This site asks a binder to satisfy several kinds of chemistry at once: tyrosines and a methionine offer nonpolar surface, while the surrounding loops present backbone groups and charges of both signs. The target is an ABC-type transport auxiliary lipoprotein component domain-containing protein from Neisseriaceae, and the binder is a helical minibinder of 67 residues. All structures and binding outcomes here are computed predictions, not measurements.

Target sequence: MKKYLWLAALGILSACASSADNNTHYHQLPDSAFHAPTQRNNEVAIQIVLAEPLKNENLLYQTDDYHLNFAQKNLWAAPLSDALAANLANKLNAFSGSHTYVPQPLADSNASILKVYFDRFQGTYRGETQISGYAQSANGARRPFVIATPQRGDGYTAMLDSLNAGLSEVAQIIAR

Starting binder: DAERRARFVLSKALEDLDNPEALRRLMDDPDGDYDEAELAQFPGWVQEALRRYFRAVRERARRRRRR

Backbone model:
């Protein structure tokens, strides 16, 4: 009994390792490595909140008016919330002189909170990507965003470029 | 415009299927000819995108013949 359990465990581990998917692509969101500013003044911690479809590791795209596809072979390389926090921090720090934006886990514990909620972060069949949600500052003011950005080219790489361009518009809305 | 939209969906399918070569061969057919057995191997959303794509390809080919 112990001999067969050992052989079964080895077989399962070997099968899992040998069944690794050679066609699976892990995508980095552009501009998602946080660039910590040299001076960190008046820190604002970015908290990302995701709607349920965005919590999965799959890249998302709308295939028609009624259906959302979860890409089975195209996954986020890191949790999307972490990638979004870093991306928006980098973009906001390029605009801001009075505040330093930092992903929440890296921020001063006394930093004020900028909450950014996303309910769409996806490709579409219409030749564009869609980003929507709202940003909420520490004083409770809410600024909604609904952004459609042209996709210049086919496939997931062009989709990521379009999403990144759309995030620049989100950052501009937040910075206003 | 219908052809471009179907191509956007199919371009993601090409990067997401286990064996994209069968899909690529169908998309390369200049006359848009297929049979249902060839479509049945794909997920339903891919089959629908292919039908929209072939409809547009056949329409374009028909217009060329009238010249």
């Amino acid at each position: 009994m112990k001999k067969y359990l050992w052989l079964a465990a080895l077989g399962i581990l070997s099968a899992c390792a040998s069944s690794a998917d050679n066609n699976t692509h892990y995508h980095q969101l552009p501009d998602s490595a946080f660039h910590a500013p040299t001076q960190r003044n008046n820190e604002v911690a970015i908290q990302i909140v995701l709607a349920e479809p965005l919590k999965n590791e799959n890249l998302l795209y709308q295939t028609d008016d009624y259906h959302l596809n979860f890409a089975q072979k195209n996954l986020w390389a890191a949790p999307l919330s972490d990638a979004l926090a870093a991306n928006l921090a980098n973009k906001l720090n390029a605009f801001s002189g009075s505040h330093t934006y930092v992903p929440q886990p890296l921020a001063d514990s006394n930093a004020s909170i900028l909450k950014v909620y996303f309910d769409r972060f996806q490709g579409t069949y219409r030749g564009e990507t869609q980003i929507s949600g709202y940003a909420q500052s520490a004083n409770g003011a809410r600024r909604p965003f609904v952004i459609a950005t042209p996709q210049r080219g086919d496939g997931y790489t062009a989709m990521l470029d379009s999403l990144n361009a759309g995030l620049s518009e989100v950052a501009q809305i937040i910075a206003r | 415009d219908a052809e471009r939209r179907a191509r956007f969906v199919l371009s993601k399918a090409l990067e997401d299927l286990d064996n994209p070569e069968a899909l690529r061969r169908l998309m390369d057919d200049p006359d848009g000819d297929y049979d249902e057995a060839e479509l049945a191997q794909f997920p339903g959303w891919v089959q629908e995108a292919l039908r929209r794509y072939f409809r547009a390809v056949r329409e374009r080919a028909r217009r060329r013949r009238r010249r």

The binder meets the target mainly through helix 1, the loop after it, and helix 4. Each round mutates the working design, the best so far, and is compared with it.

## Round 1: Position 52

R52->S leaves the binder about as likely to bind, by the model. On helix 4, arginine only grazes target T63 and D64, and serine makes no lasting contact, so little seems to be at stake. The starting binder remains the working design.

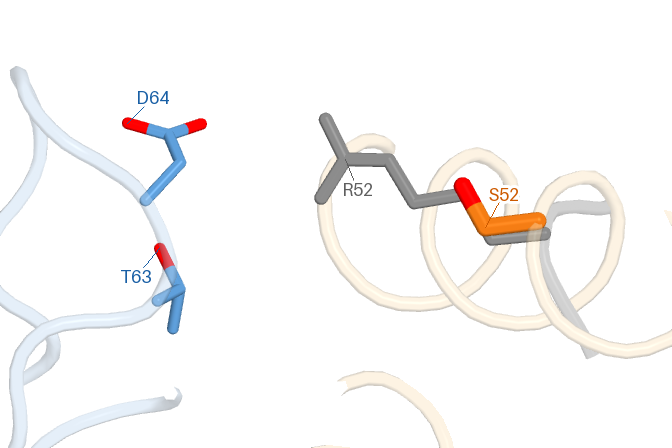
R52->S near target T63 and D64, with the old side chain in gray, the new one in orange and target residues in blue. These views use one predicted model apiece and draw its polar contacts as dashes; some don't hold up in repeat predictions, and the text doesn't count them.

## Round 2: Position 52 again

With R52->H, the predicted chance of binding is again essentially unchanged. Histidine finds no stable partner, and binder V9 loses its packing against target T63 without evident cost. R52 stays.

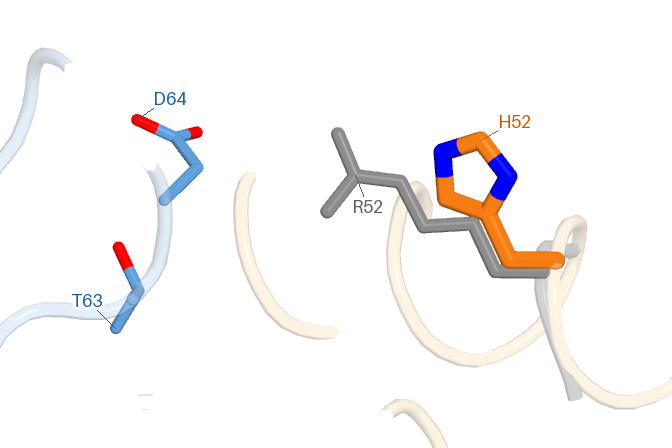
R52->H beside target T63 and D64.

## Round 3: Position 16

D16->A makes the binder far less likely to bind, by the model. The helix 1 aspartate rests against target A71 and K73 and hydrogen-bonds to N74 and the backbone of Q72 and K73. Alanine has no polar side chain to offer, and the model can no longer place the binder reliably, which suggests an anchor has gone. D16 is retained.

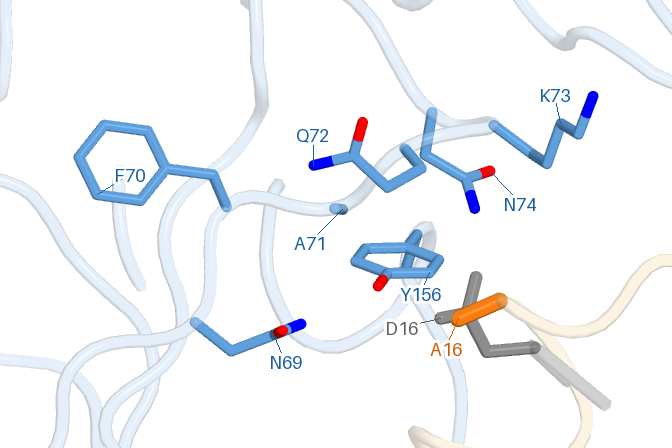
D16->A with target A71, Q72, K73 and N74.

## Round 4: Position 12

The model rates K12->W more likely to bind. Lysine on helix 1 lies against target Y61, Y156 and M159. Tryptophan keeps these neighbors, extends to G123, T124 and G155, and hydrogen-bonds through its backbone to Y156. A broad ring probably fills this largely nonpolar patch better than a flexible, charged chain. W12 joins the working design.

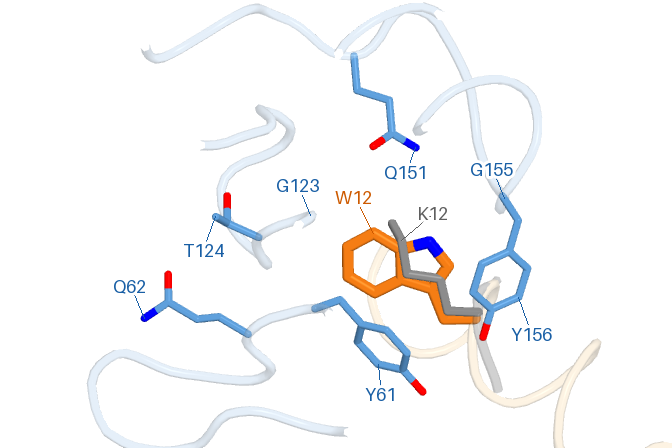
K12->W among target Y61, G123, T124, G155 and Y156.

## Round 5: Position 16 again

After D16->S, binding is predicted to be much less likely. The aspartate's hydrogen bonds to the target's Q72 to N74 stretch give way to an uncertain binder placement. A short, neutral hydroxyl apparently cannot replace the carboxylate, and the mutation is dropped.

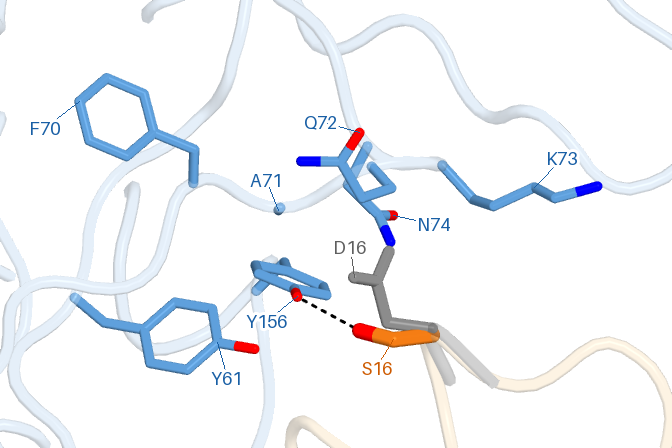
D16->S beside target Q72, K73 and N74.

## Round 6: A branched residue at 16

D16->V also sharply lowers the modeled likelihood of binding. Valine is close to aspartate in size but cannot accept its hydrogen bonds from target Q72, K73 and N74, and no reliable complex emerges. Filling the space seems insufficient, so D16 stays.

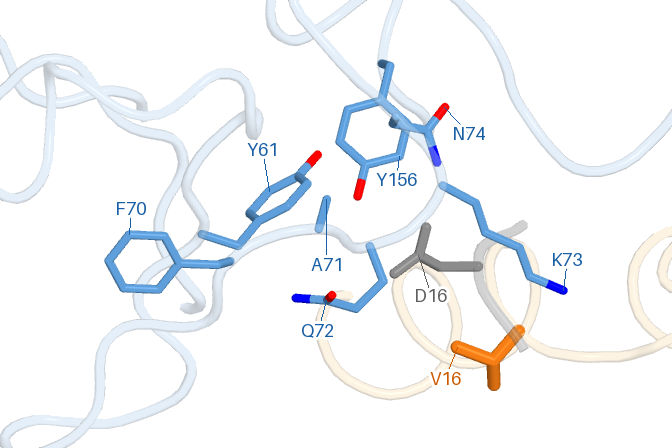
D16->V near target A71, Q72, K73 and N74.

## Round 7: Position 45

W45->Y is far more likely to bind, by the model. Tryptophan on helix 4 packs against target Y61, T63 and N69. Tyrosine still covers T63 and N69 and adds a hydrogen bond to Y61. A smaller ring with a hydroxyl plausibly suits this partly polar strand surface. The working design now carries W12 and Y45.

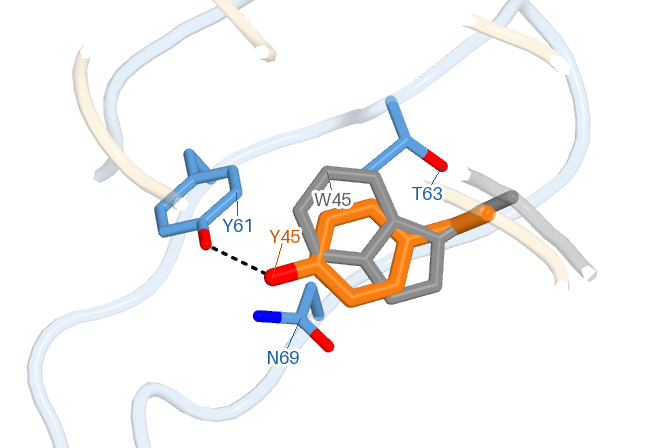
W45->Y against target Y61, T63 and N69.

## Round 8: Positions 5, 7 and 52

Together, R5->V/R7->I/R52->E leave the binder less likely to bind in the model. On helix 1, V5 keeps target Y125 but loses arginine's contact with the like-charged R126, while I7 only brushes D154, against which R7 packed. E52 gives up the hydrogen bond that R52 now makes to target T63's backbone. Elsewhere, binder R4 gains a salt bridge to D154, and binder D16 stops packing on Q72. No single mutation can be blamed, and none is kept.

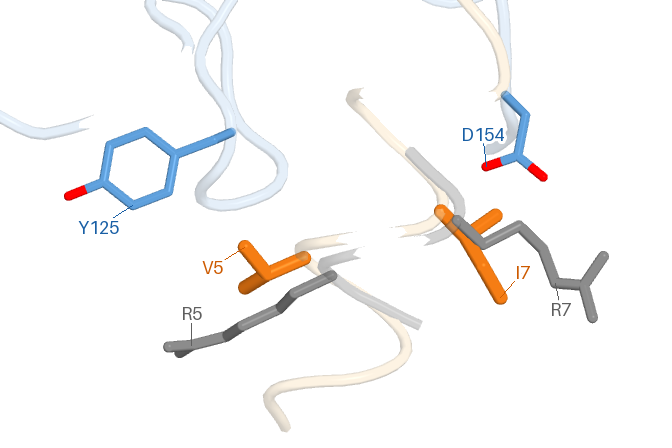
R5->V/R7->I near target Y125 and D154, with the old binder laid onto the new pose.

## Round 9: Position 17

L17->K reduces the predicted chance of binding. Both side chains at this loop position only skim target K73. Binder D18 gains packing on K73, while binder S11 loses its hydrogen bond to target G155's backbone. A positive charge near K73 may be unwelcome, but the contacts do not settle the cause. L17 remains.

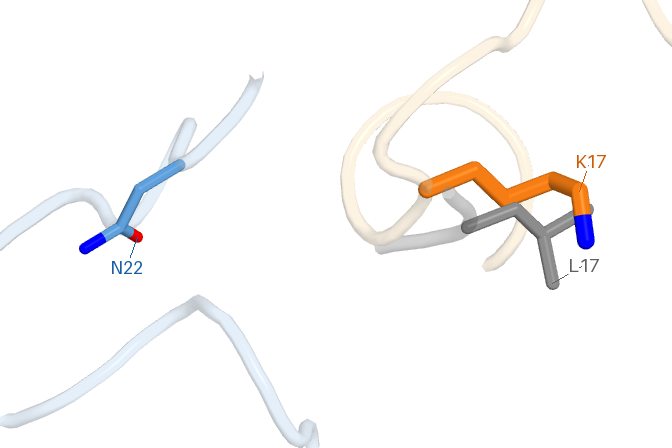
L17->K with target N22.

## Round 10: Position 11

By the model, S11->G is neither more nor less likely to bind. Serine on helix 1 packs against target D154 and hydrogen-bonds to the backbone of G155, whereas glycine hardly reaches either. Those contacts appear dispensable, though the working design keeps S11.

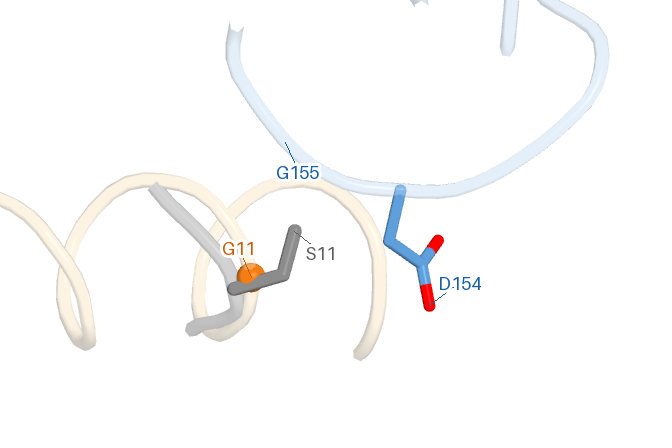
S11->G beside target D154 and G155.

## Round 11: Position 9

V9->S leaves binding much less likely in the prediction. Valine on helix 1 sits against target T63 and Y125, which serine scarcely meets. Binder S11 and W12 lose their hydrogen bonds to target G155, and W12 loses its bond to Y156, although binder E15 gains one to Y156's backbone. Valine's nonpolar bulk may seat this whole stretch of helix, and it is retained.

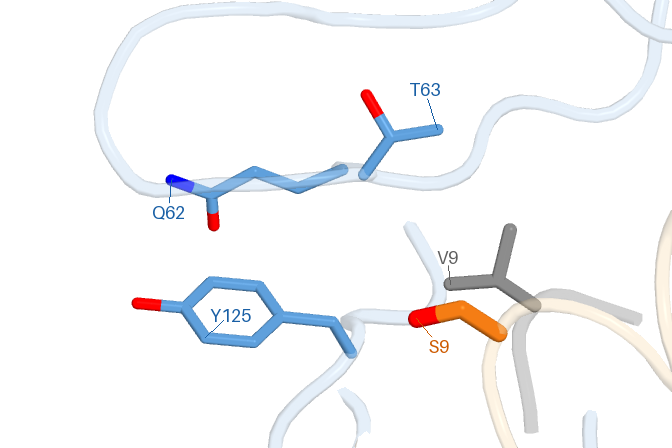
V9->S near target T63 and Y125.

## Round 12: Positions 8, 13 and 16

The model finds F8->W/A13->W/D16->N far less likely to bind. Beforehand, F8 packs on target G127 and Q151, A13 lightly meets Y61, and D16 hydrogen-bonds to the Q72 to N74 stretch. Afterward, the binder has no dependable placement. Added bulk on helix 1 or the lost charge could be responsible, and all three mutations are discarded.

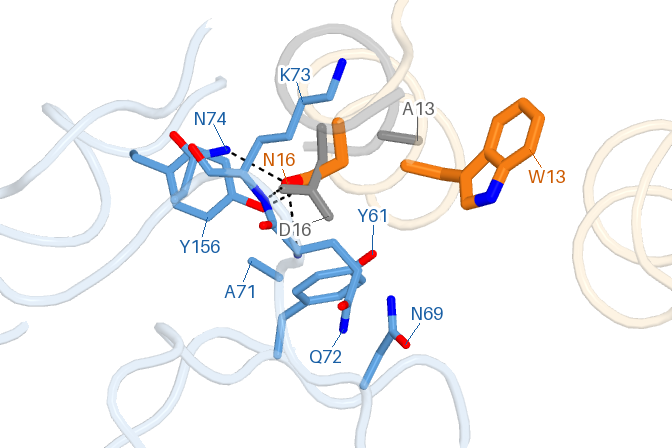
A13->W/D16->N near target Y61, A71, Q72, K73 and N74.

## Round 13: An amide at 16

On its own, D16->N is also far less likely to bind, by the model. Yet asparagine still packs on target A71, hydrogen-bonds to N74 and the backbone of Q72 and K73, and adds bonds to Y61 and Y156. Its bond to N74's backbone and packing on Q72 are lost. Every replacement tried here is neutral, so the negative charge, near backbone amides and K73, probably matters. This mutation alone could account for the previous round, leaving those tryptophans unjudged. D16 stays.

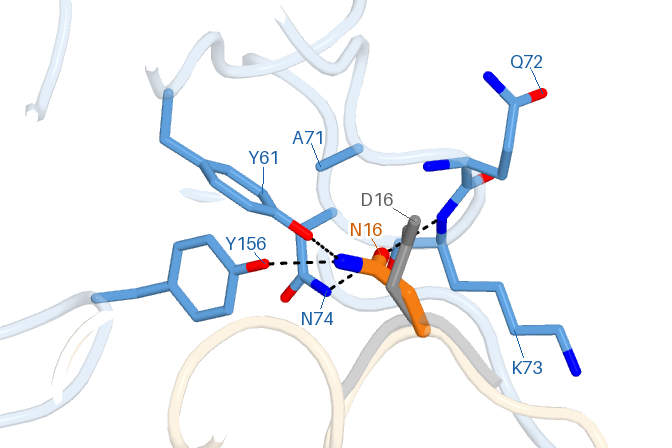
D16->N among target Y61, Q72, K73, N74 and Y156, with the old binder laid onto the new pose.

## Round 14: Position 18

With D18->M, the modeled likelihood of binding falls steeply. The loop aspartate forms a salt bridge with target K73, while methionine makes only glancing contact with N23 and K73. Losing that charge pair is the likely cause, and D18 is kept.

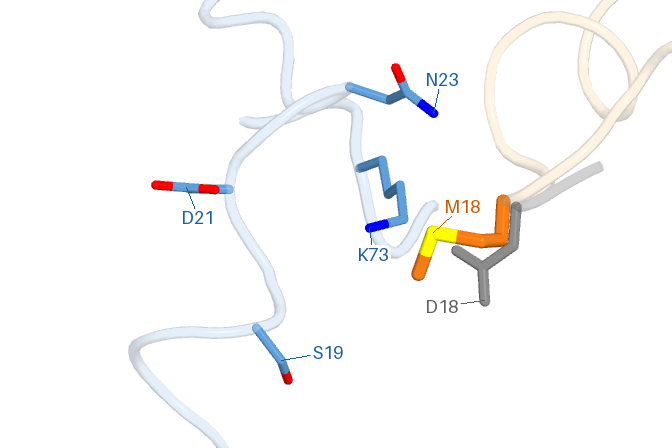
D18->M near target N23 and K73.

## Round 15: Position 48

E48->K makes no appreciable difference to how likely the model considers binding. Glutamate on helix 4 has no consistent target partner, and lysine forms a salt bridge with target D64. Solvent exposure may offset what the pair offers. The working design keeps E48.

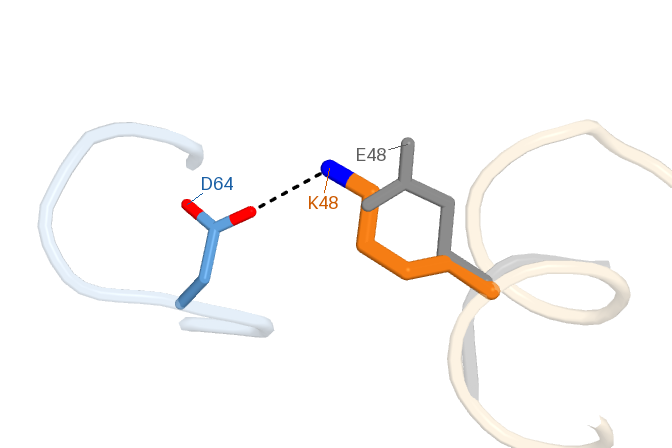
E48->K beside target D64.

## Round 16: Position 4

The binder with R4->D is predicted to be about as likely to bind as before. Arginine near the start of helix 1 just brushes target G127 and Q151, and aspartate holds no contact. The position seems peripheral enough to tolerate charge reversal, and R4 stays.

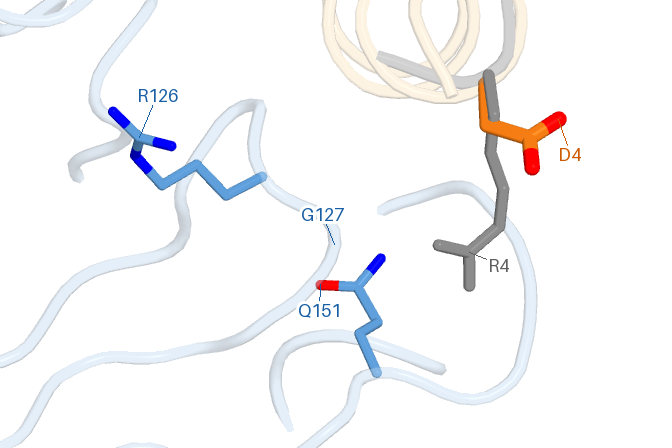
R4->D near target R126, G127 and Q151.

## Round 17: Positions 5, 8 and 17

R5->E/F8->R/L17->V is more likely to bind, by the model. E5 keeps the packing on target Y125 and removes a positive charge from beside R126. Where F8 packed on target G127 and Q151, R8 lies against Y125, G127 and D154, hydrogen-bonds to Y125's backbone and forms a salt bridge with D154. V17, like leucine, only skims K73. Better charge matching is a reasonable explanation, but no variant isolates any of these mutations. All three are carried forward.

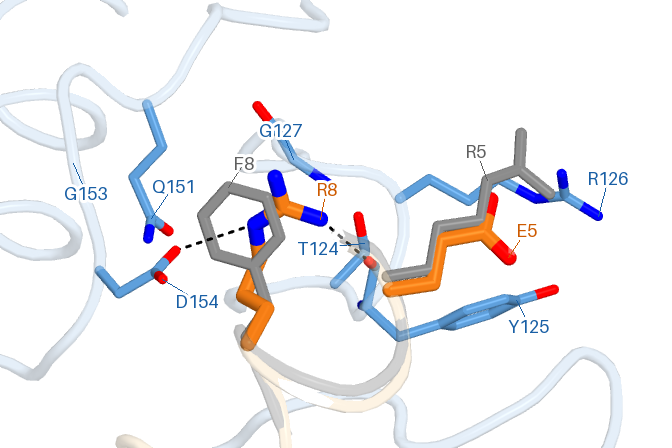
R5->E/F8->R among target Y125, R126, G127, Q151 and D154.

## The resulting design

The best design overall carries R5->E/F8->R/K12->W/L17->V/W45->Y. It is predicted to be far more likely to bind than the starting binder, with a confidently modeled interface.

Final binder: DAEREARRVLSWALEDVDNPEALRRLMDDPDGDYDEAELAQFPGYVQEALRRYFRAVRERARRRRRR

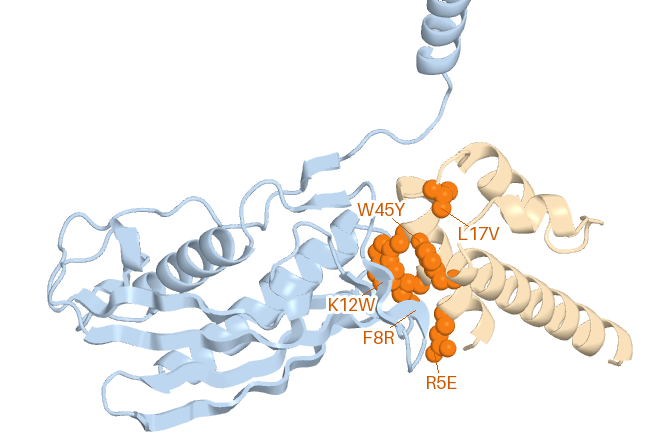
The final complex, with the target in pale blue, the binder in pale orange and side chains that differ from the start as orange spheres.

## What this target wants

The predictions favor a nonpolar center with polar anchors alongside. Binder position 12 suits tryptophan against target Y61, Y156 and M159, and position 9 suits valine against T63 and Y125. At 45, tyrosine is preferred to tryptophan and can hydrogen-bond to Y61. Aspartates at 16 and 18 hold the target's Q72 to N74 stretch through hydrogen bonds and a salt bridge to K73. Arginines at 7 and 8 facing target D154, with glutamate at 5, also fit the model, though their support comes only from combined mutations.

The predictions argue against neutral residues at 16, even asparagine, and against methionine at 18, serine at 9 and lysine at 17. Positions 4, 11, 48 and 52 tolerate the single mutations tried, without predicted gain.